Nanobody variants against a Pseudomonas DUF2087 domain-containing protein

Target sequence: MNAITQQITQEQRRLAAVNRWFALYDDVERRRDCPSSHHEELLRQADEMDRLGLIDWREWRDLRRLADRGLLKAVAGADYHPCSRLLR

Starting nanobody: ELQLVESGGGLVQAGGSLTVSCAASGRDFGIGAMGWSRQAPGKERELVAGINSNGSTNYADSVKGRFTISRDNAKNTLYLQMNSLKPEDTAMYYCAARYLSPTGPVIADYFVYWGQGTQVTVSG

Modelled complex:
């Protein structure tokens, strides 16, 4: 695999991972039903993208800030429910 | 920390034009997504225009053809050119940004950084 092909594959991997993260962020039913589990998975995915070099530190910080904002919305909402099982 | 300061708001007659600007400090202007949202009295905040890191733009249906978003990377400045203004365009206009650029249209709920807003008033 040459360097140009590796760069394209890494960019495609970044785009897929970032889009997957936002799809999870937008899963408002999961956030409502299991806010702590939802938040932990958002943080896990952000940390994984950082570990793989798919995002830089400012992007990583923004994702964690958004995850925290999502948790605060969920626990401040009327329908907070403690999650008894980890959902995927 | 990224700071956003809007300017250029004011009073304009219906049919007129106005440009609002947003100065971004503490960051390279050419990285990440930016946009303009507006909030009129008694209404929810709505995305007006967004510009992604690759230069792609998207607009609210209510402003398509009349408003143009652009950025000047050398000046770290975002612009919204507003033409054919209507009284319904009266609102506080907010600049917003994030470093991360997922694919697709800019969505207001993903913005992390917000300005204080600039008032645009269209009298008719």
């Amino acid at each position: 695999m040459n360097a140009i092909t590796q760069q394209i594959t890494q960019e495609q991997r970044r785009l897929a991972a970032v889009n997957r993260w936002f799809a999870l962020y937008d899963d408002v039913e999961r956030r409502r039903d299991c806010p702590s589990s939802h938040h932990e998975e958002l943080l896990r995915q952000a940390d994984e993208m950082d570990r793989l070099g798919l995002i830089d530190w400012r992007e990583w910080r923004d994702l964690r800030r958004l995850a925290d904002r999502g948790l605060l919305k969920a626990v401040a909402g009327a329908d907070y429910h403690p999650c008894s099982r980890l959902l995927r | 920390e990224l700071q956003l300061v809007e300017s250029g708001g004011g009073l304009v007659q219906a049919g007129g034009s106005l440009t609002v600007s947003c100065a971004a400090s503490g960051r390279d202007f050419g990285i990440g997504a930016m946009g303009w949202s507006r909030q009129a009295p008694g209404k929810e905040r709505e995305l007006v225009a967004g510009i992604n890191s690759n230069g792609s733009t998207n607009y609210a249906d209510s402003v398509k053809g009349r408003f143009t978003i652009s950025r000047d990377n050398a000046k770290n400045t975002l612009y919204l050119q507003m033409n054919s203004l209507k009284p319904e365009d009266t609102a506080m206009y907010y600049c917003a940004a994030r470093y991360l650029s997922p694919t697709g249209p800019v969505i207001a709920d993903y913005f992390v950084y917000w300005g204080q807003g600039t008032q645009v008033t269209v009298s008719g």

The site is mostly helical and draws on two stretches of the target. One carries V18, N19, F22, Y25 and D26. The other runs from R58 to R69 and places the nonpolar L63 and L66 among charged side chains, including E59, R61, D62 and R65. The starting binder meets this surface mainly through CDR3. Residues are numbered sequentially along each chain, not by an antibody scheme. All structures and changes in binding are computational predictions, not measured results.

Each trial makes substitutions in the template, which is the best binder so far and is initially the starting nanobody.

Trial 1. R98→M/Y110→L, both in CDR3. Binder R98 has no steady contact with the target, while Y110 lies against target F22, Y25 and D26 and hydrogen-bonds to D26. The calculation disfavors the pair, and the template stays. The variant has no reliable placement from which to read new contacts. Leucine lacks both the ring and the hydroxyl of tyrosine, a plausible cost, although the effects of the two substitutions cannot be separated.

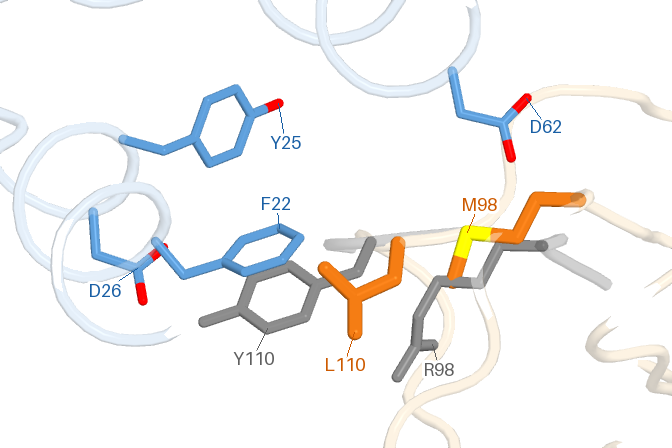
R98→M/Y110→L near target F22, Y25, D26 and D62, with old side chains in gray, new ones in orange and target residues in blue. In every panel, a dashed line is a polar contact in that particular model; a bond that most other predictions lack is treated as absent in the text.

Trial 2. L100→A/P102→L, both in CDR3. Binder L100 sits among target V18, F22, E59 and L63, and binder P102 rests on target F22. This variant is strongly disfavored and is dropped. Its position on the target is uncertain. Alanine probably leaves a largely nonpolar patch uncovered, and replacing proline may loosen the loop. Either or both could account for the result.

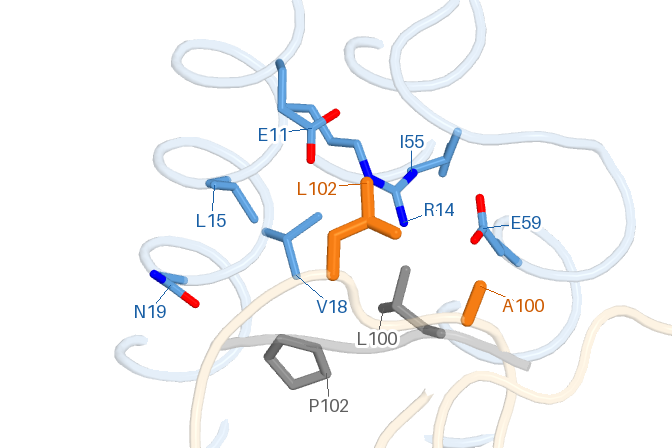
L100→A/P102→L, shown with target R14, L15, V18, N19, I55 and E59.

Trial 3. F29→S, in CDR1. The phenylalanine makes no consistent contact with the target. Serine is favored by the calculation and enters the template. Binder S29 only grazes target R58, and binder V112 loses its contact with target L66, so the contacts do not explain the gain. Removing a bulky ring may change how CDR1 settles beside the interface.

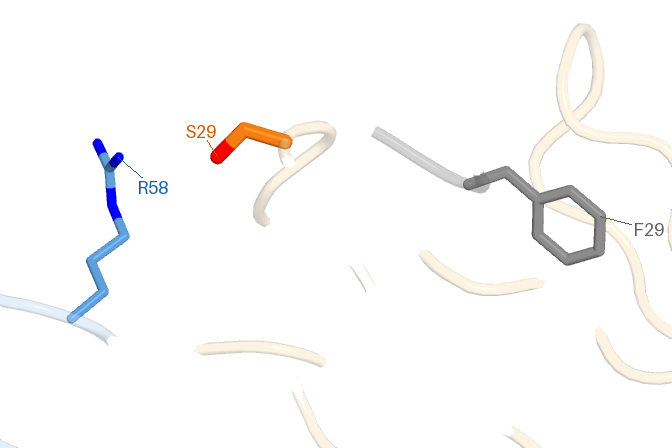
F29→S beside target R58.

Trial 4. L100→W/Y113→R, both in CDR3. In the current template, L100 touches target V18, I55, E59 and L63, while Y113 hydrogen-bonds to target R61 and D62 and leans on D62. The calculation strongly disfavors the combination, and neither substitution is kept. No dependable model of the complex emerges. Tryptophan may be too large for the space that leucine occupies, and arginine would bring positive charge close to target R61 and R65. The trial does not show which matters more.

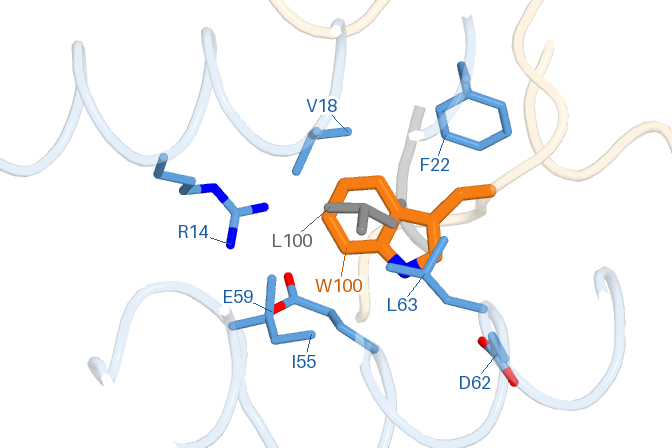
L100→W among target R14, V18, F22, I55, E59, D62 and L63.

Trial 5. I107→K/D109→T, both in CDR3. Binder I107 has no stable partner on the target. Binder D109 touches and hydrogen-bonds to target Y25, makes a backbone hydrogen bond to target R69 and forms a salt bridge with target K73. The pair is favored, and both substitutions are carried forward. The new K107 forms a salt bridge with target D26, while T109 makes a backbone hydrogen bond to target Y25 and gives up the K73 bridge. Binder P102 also reaches target V18, and binder V112 regains target L66. Placing a lysine opposite an acidic residue is a reasonable explanation, but neither substitution is tested alone.

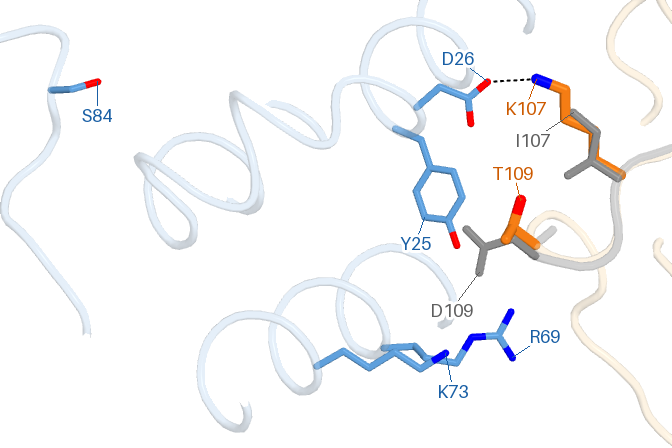
I107→K/D109→T with target Y25, D26, R69 and K73.

Trial 6. V112→W, in CDR3. The valine sits against target D62 and L66. The calculation is essentially indifferent, so valine stays. Tryptophan lies instead along target R65 and R69, whose flat charged groups can suit an aromatic ring. Elsewhere, binder Y113 gains a hydrogen bond to target R65, while binder P102 and T103 lose packing around target L15, V18 and N19. The gains and losses may roughly cancel.

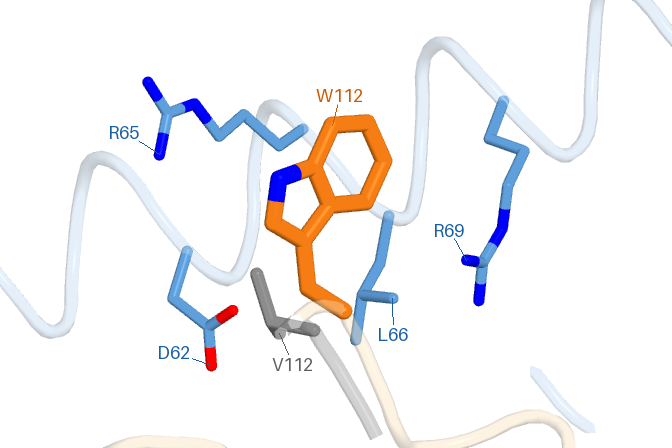
V112→W with target D62, R65, L66 and R69.

Trial 7. F111→I, in CDR3. The only target contact of binder F111 is a backbone hydrogen bond to R69. Isoleucine is strongly disfavored and is not adopted. The variant cannot be placed on the target with confidence. A backbone bond does not in itself require phenylalanine, so the contacts leave the loss unexplained. The ring may support the shape of CDR3 in a way that a smaller, β-branched side chain cannot.

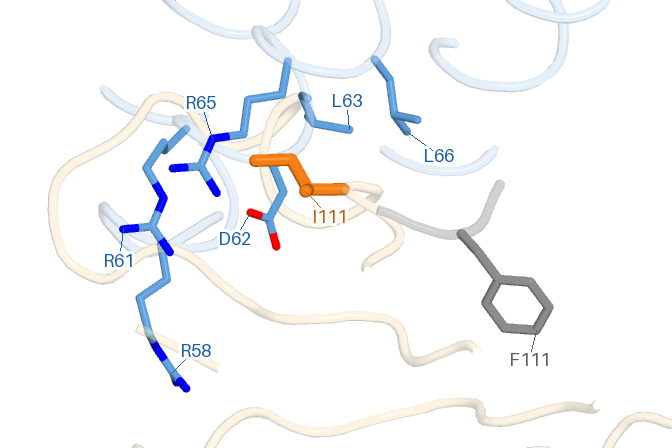
F111→I, shown with target R58, R61, D62, L63, R65 and L66.

Trial 8. V112→P, again replacing the valine that touches target D62 and L66. Proline is neither favored nor disfavored, and the template is unchanged. It keeps both contacts, reaches target R65 and makes a backbone hydrogen bond with target R69. Binder Y99 gains a backbone hydrogen bond to target D62, but binder T103 loses one to target N19. The loop appears to accommodate proline's restricted backbone here without a net benefit.

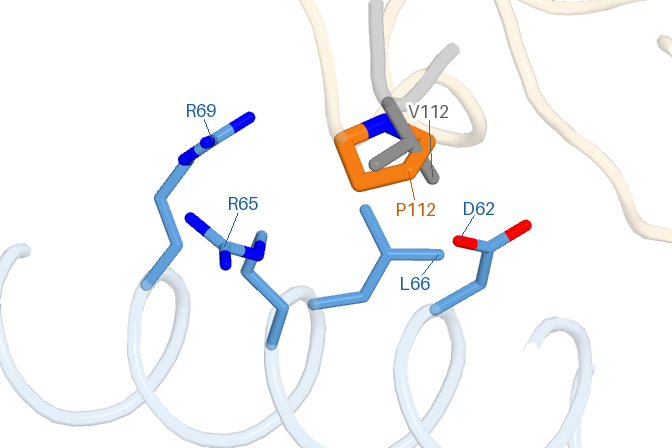
V112→P with target D62, R65, L66 and R69.

Trial 9. S29→D, in CDR1. The serine holds no lasting contact with the target. The calculation disfavors aspartate, so serine remains. Aspartate finds no steady partner either, even with target R58 in the vicinity, and the contacts again offer no explanation. Since serine outranks both phenylalanine and aspartate, this part of the loop may prefer a small, uncharged residue.

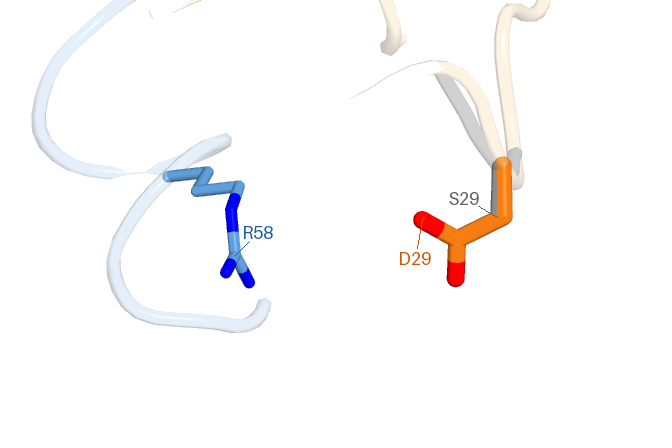
S29→D beside target R58.

Trial 10. T109→L/Y113→H, both in CDR3. Binder T109 makes a backbone hydrogen bond to target Y25, and binder Y113 hydrogen-bonds to target R61 and D62 while resting on D62. Together the substitutions are strongly disfavored, and both are discarded. The modelled complex is too uncertain to give new contacts. Histidine is shorter than tyrosine and may fail to reach the same partners. That would fit trial 4, which also removes Y113, but in each case a second substitution could be responsible.

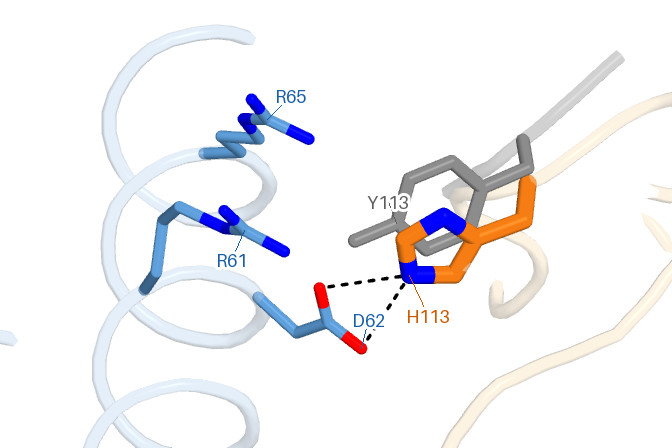
Y113→H with target R61, D62 and R65.

Trial 11. V112→D puts a charge in place of the valine next to target D62 and L66. The variant comes out about level with the template, which is retained. Binder D112 forms a salt bridge with target R69 but also lies near the like charge of target D62. Among other shifts, the binder's framework residue E1 loses its salt bridge with target R65. The new attraction is probably offset by these costs.

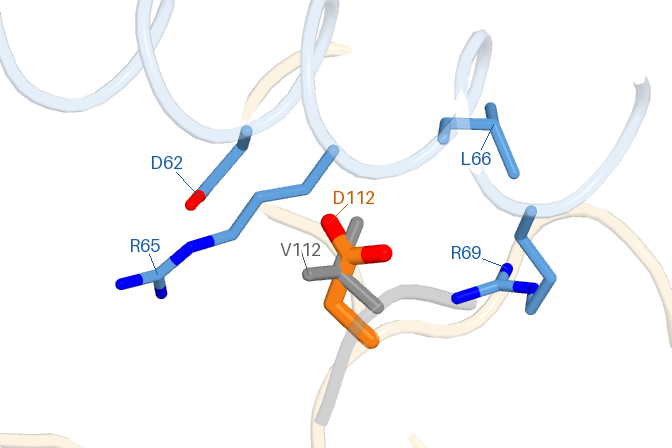
V112→D with target D62, R65, L66 and R69.

Trial 12. V112→L lengthens the nonpolar side chain that meets target D62 and L66. Leucine is disfavored by the calculation, and valine is kept. It touches both of those residues and target R65 as well, so lost contact does not account for the result. Size alone does not either, because tryptophan is tolerated. Leucine's particular shape or backbone preference may be a poorer match.

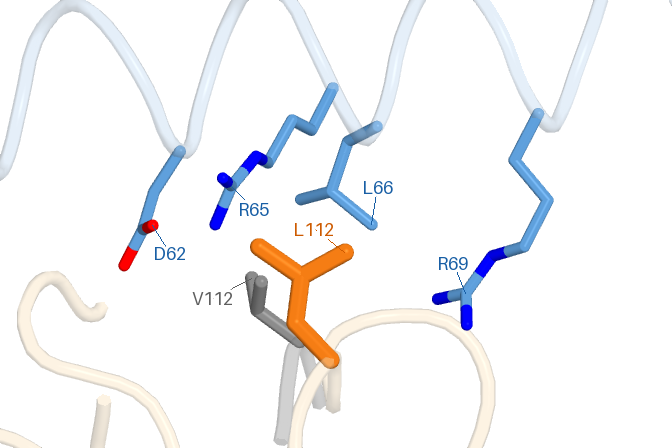
V112→L with target D62, R65, L66 and R69.

Trial 13. R98→I, in CDR3. The arginine has no persistent contact with the target. The calculation strongly favors isoleucine, and this variant becomes the template. Binder I98 settles against target D62 and L66, and its neighbor Y99 gains a backbone hydrogen bond to target D62. In CDR1, D28 now forms a salt bridge with target R58, and binder R27 no longer sits close to that like charge. A likely reading is that a long, positive side chain is a burden near this arginine-rich helix, and that removing it lets the loops seat better. The new packing may also contribute.

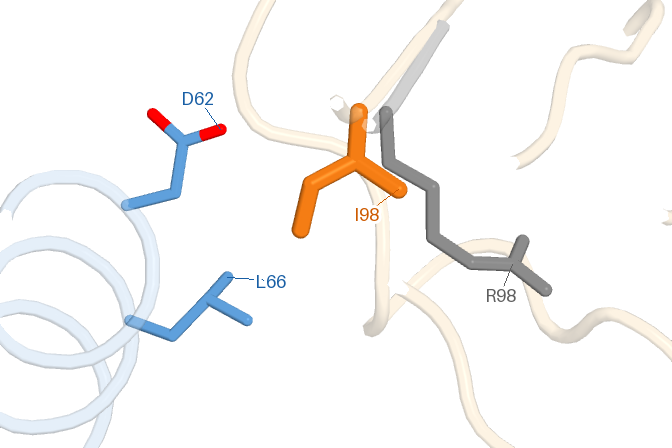
R98→I with target D62 and L66.

Trial 14. I98→G removes the side chain that now lies against target D62 and L66. The calculation shows no clear preference, and isoleucine stays. Glycine makes no steady target contact. The salt bridge from binder D28 and the backbone bond from binder Y99 disappear, while binder L100 gains target F22 and binder T109 packs against target Y25. Because glycine does about as well as isoleucine, the gain in trial 13 probably owes more to losing arginine than to any of the contacts formed there.

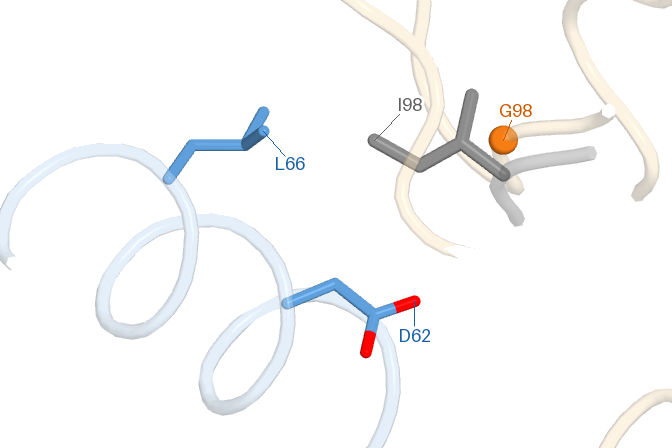
I98→G with target D62 and L66.

Trial 15. Y99→F, in CDR3. The tyrosine rests on target R58 and makes a backbone hydrogen bond to target D62. The outcome is neutral, and the template keeps tyrosine. Phenylalanine preserves both interactions, which suggests that the hydroxyl adds little. Elsewhere, binder Y113 gains a hydrogen bond to target R65, and binder E1 loses a salt bridge with target R61.

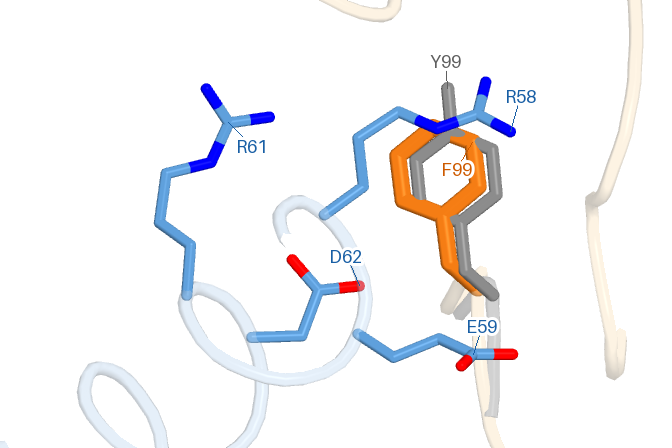
Y99→F with target R58, E59, R61 and D62.

Trial 16. L100→M, in CDR3. The leucine contacts target V18, E59 and L63. Methionine is neither favored nor disfavored by the calculation, so leucine is retained. It keeps those contacts and extends to target F22 and I55, while binder T103 loses its backbone hydrogen bond to target N19. A flexible nonpolar chain of similar size seems to serve this patch equally well, and its wider reach brings no predicted gain in binding.

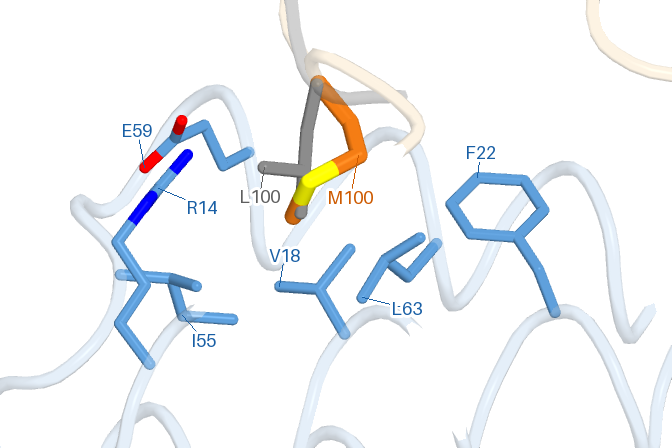
L100→M among target R14, V18, F22, I55, E59 and L63.

The best design overall is the template from trial 13, which carries F29→S/R98→I/I107→K/D109→T. The calculation strongly favors it over the starting nanobody, and its interface is predicted with confidence.

Final nanobody: ELQLVESGGGLVQAGGSLTVSCAASGRDSGIGAMGWSRQAPGKERELVAGINSNGSTNYADSVKGRFTISRDNAKNTLYLQMNSLKPEDTAMYYCAAIYLSPTGPVKATYFVYWGQGTQVTVSG

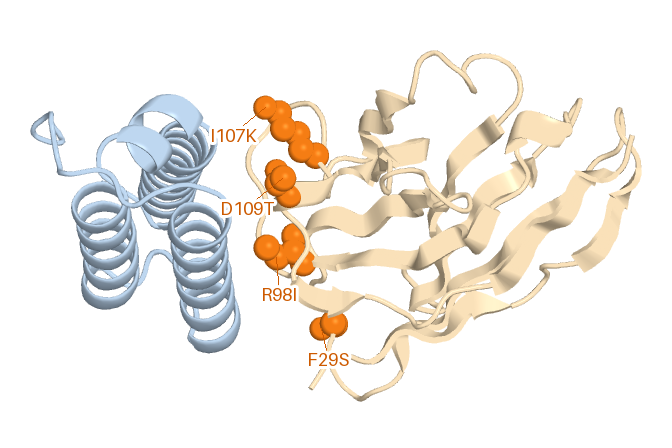
The whole final complex, with the target in pale blue, the binder in pale orange and the side chains that differ from the start as orange spheres.

The predictions favor a binder whose CDR3 spans both helical stretches of the site. Binder position 100 suits a medium-sized nonpolar side chain, leucine or methionine, against target V18, E59 and L63. Binder Y110 combines packing and hydrogen bonding around target F22, Y25 and D26, and binder Y113 does the same at target R61 and D62. Binder P102 and T103 cover target F22 and N19. Every variant that replaces P102, Y110 or Y113 is disfavored, though always alongside another substitution. The case for keeping binder F111 is more direct, since isoleucine there is strongly disfavored on its own. At binder position 99, either tyrosine or phenylalanine can lie on target R58.

Around this core, the predictions favor isoleucine or glycine over arginine at binder position 98, and serine over phenylalanine or aspartate at 29. They also favor the K107/T109 pair, with the lysine facing target D26. Binder position 112 accepts valine, tryptophan, proline or aspartate about equally, but leucine is best avoided there. Alanine and tryptophan at 100 also call for caution, as each appears only in a strongly disfavored pair. Added contacts alone are a poor guide on this target: the largest predicted gain in binding appears to come from removing a charged side chain that has no steady target partner.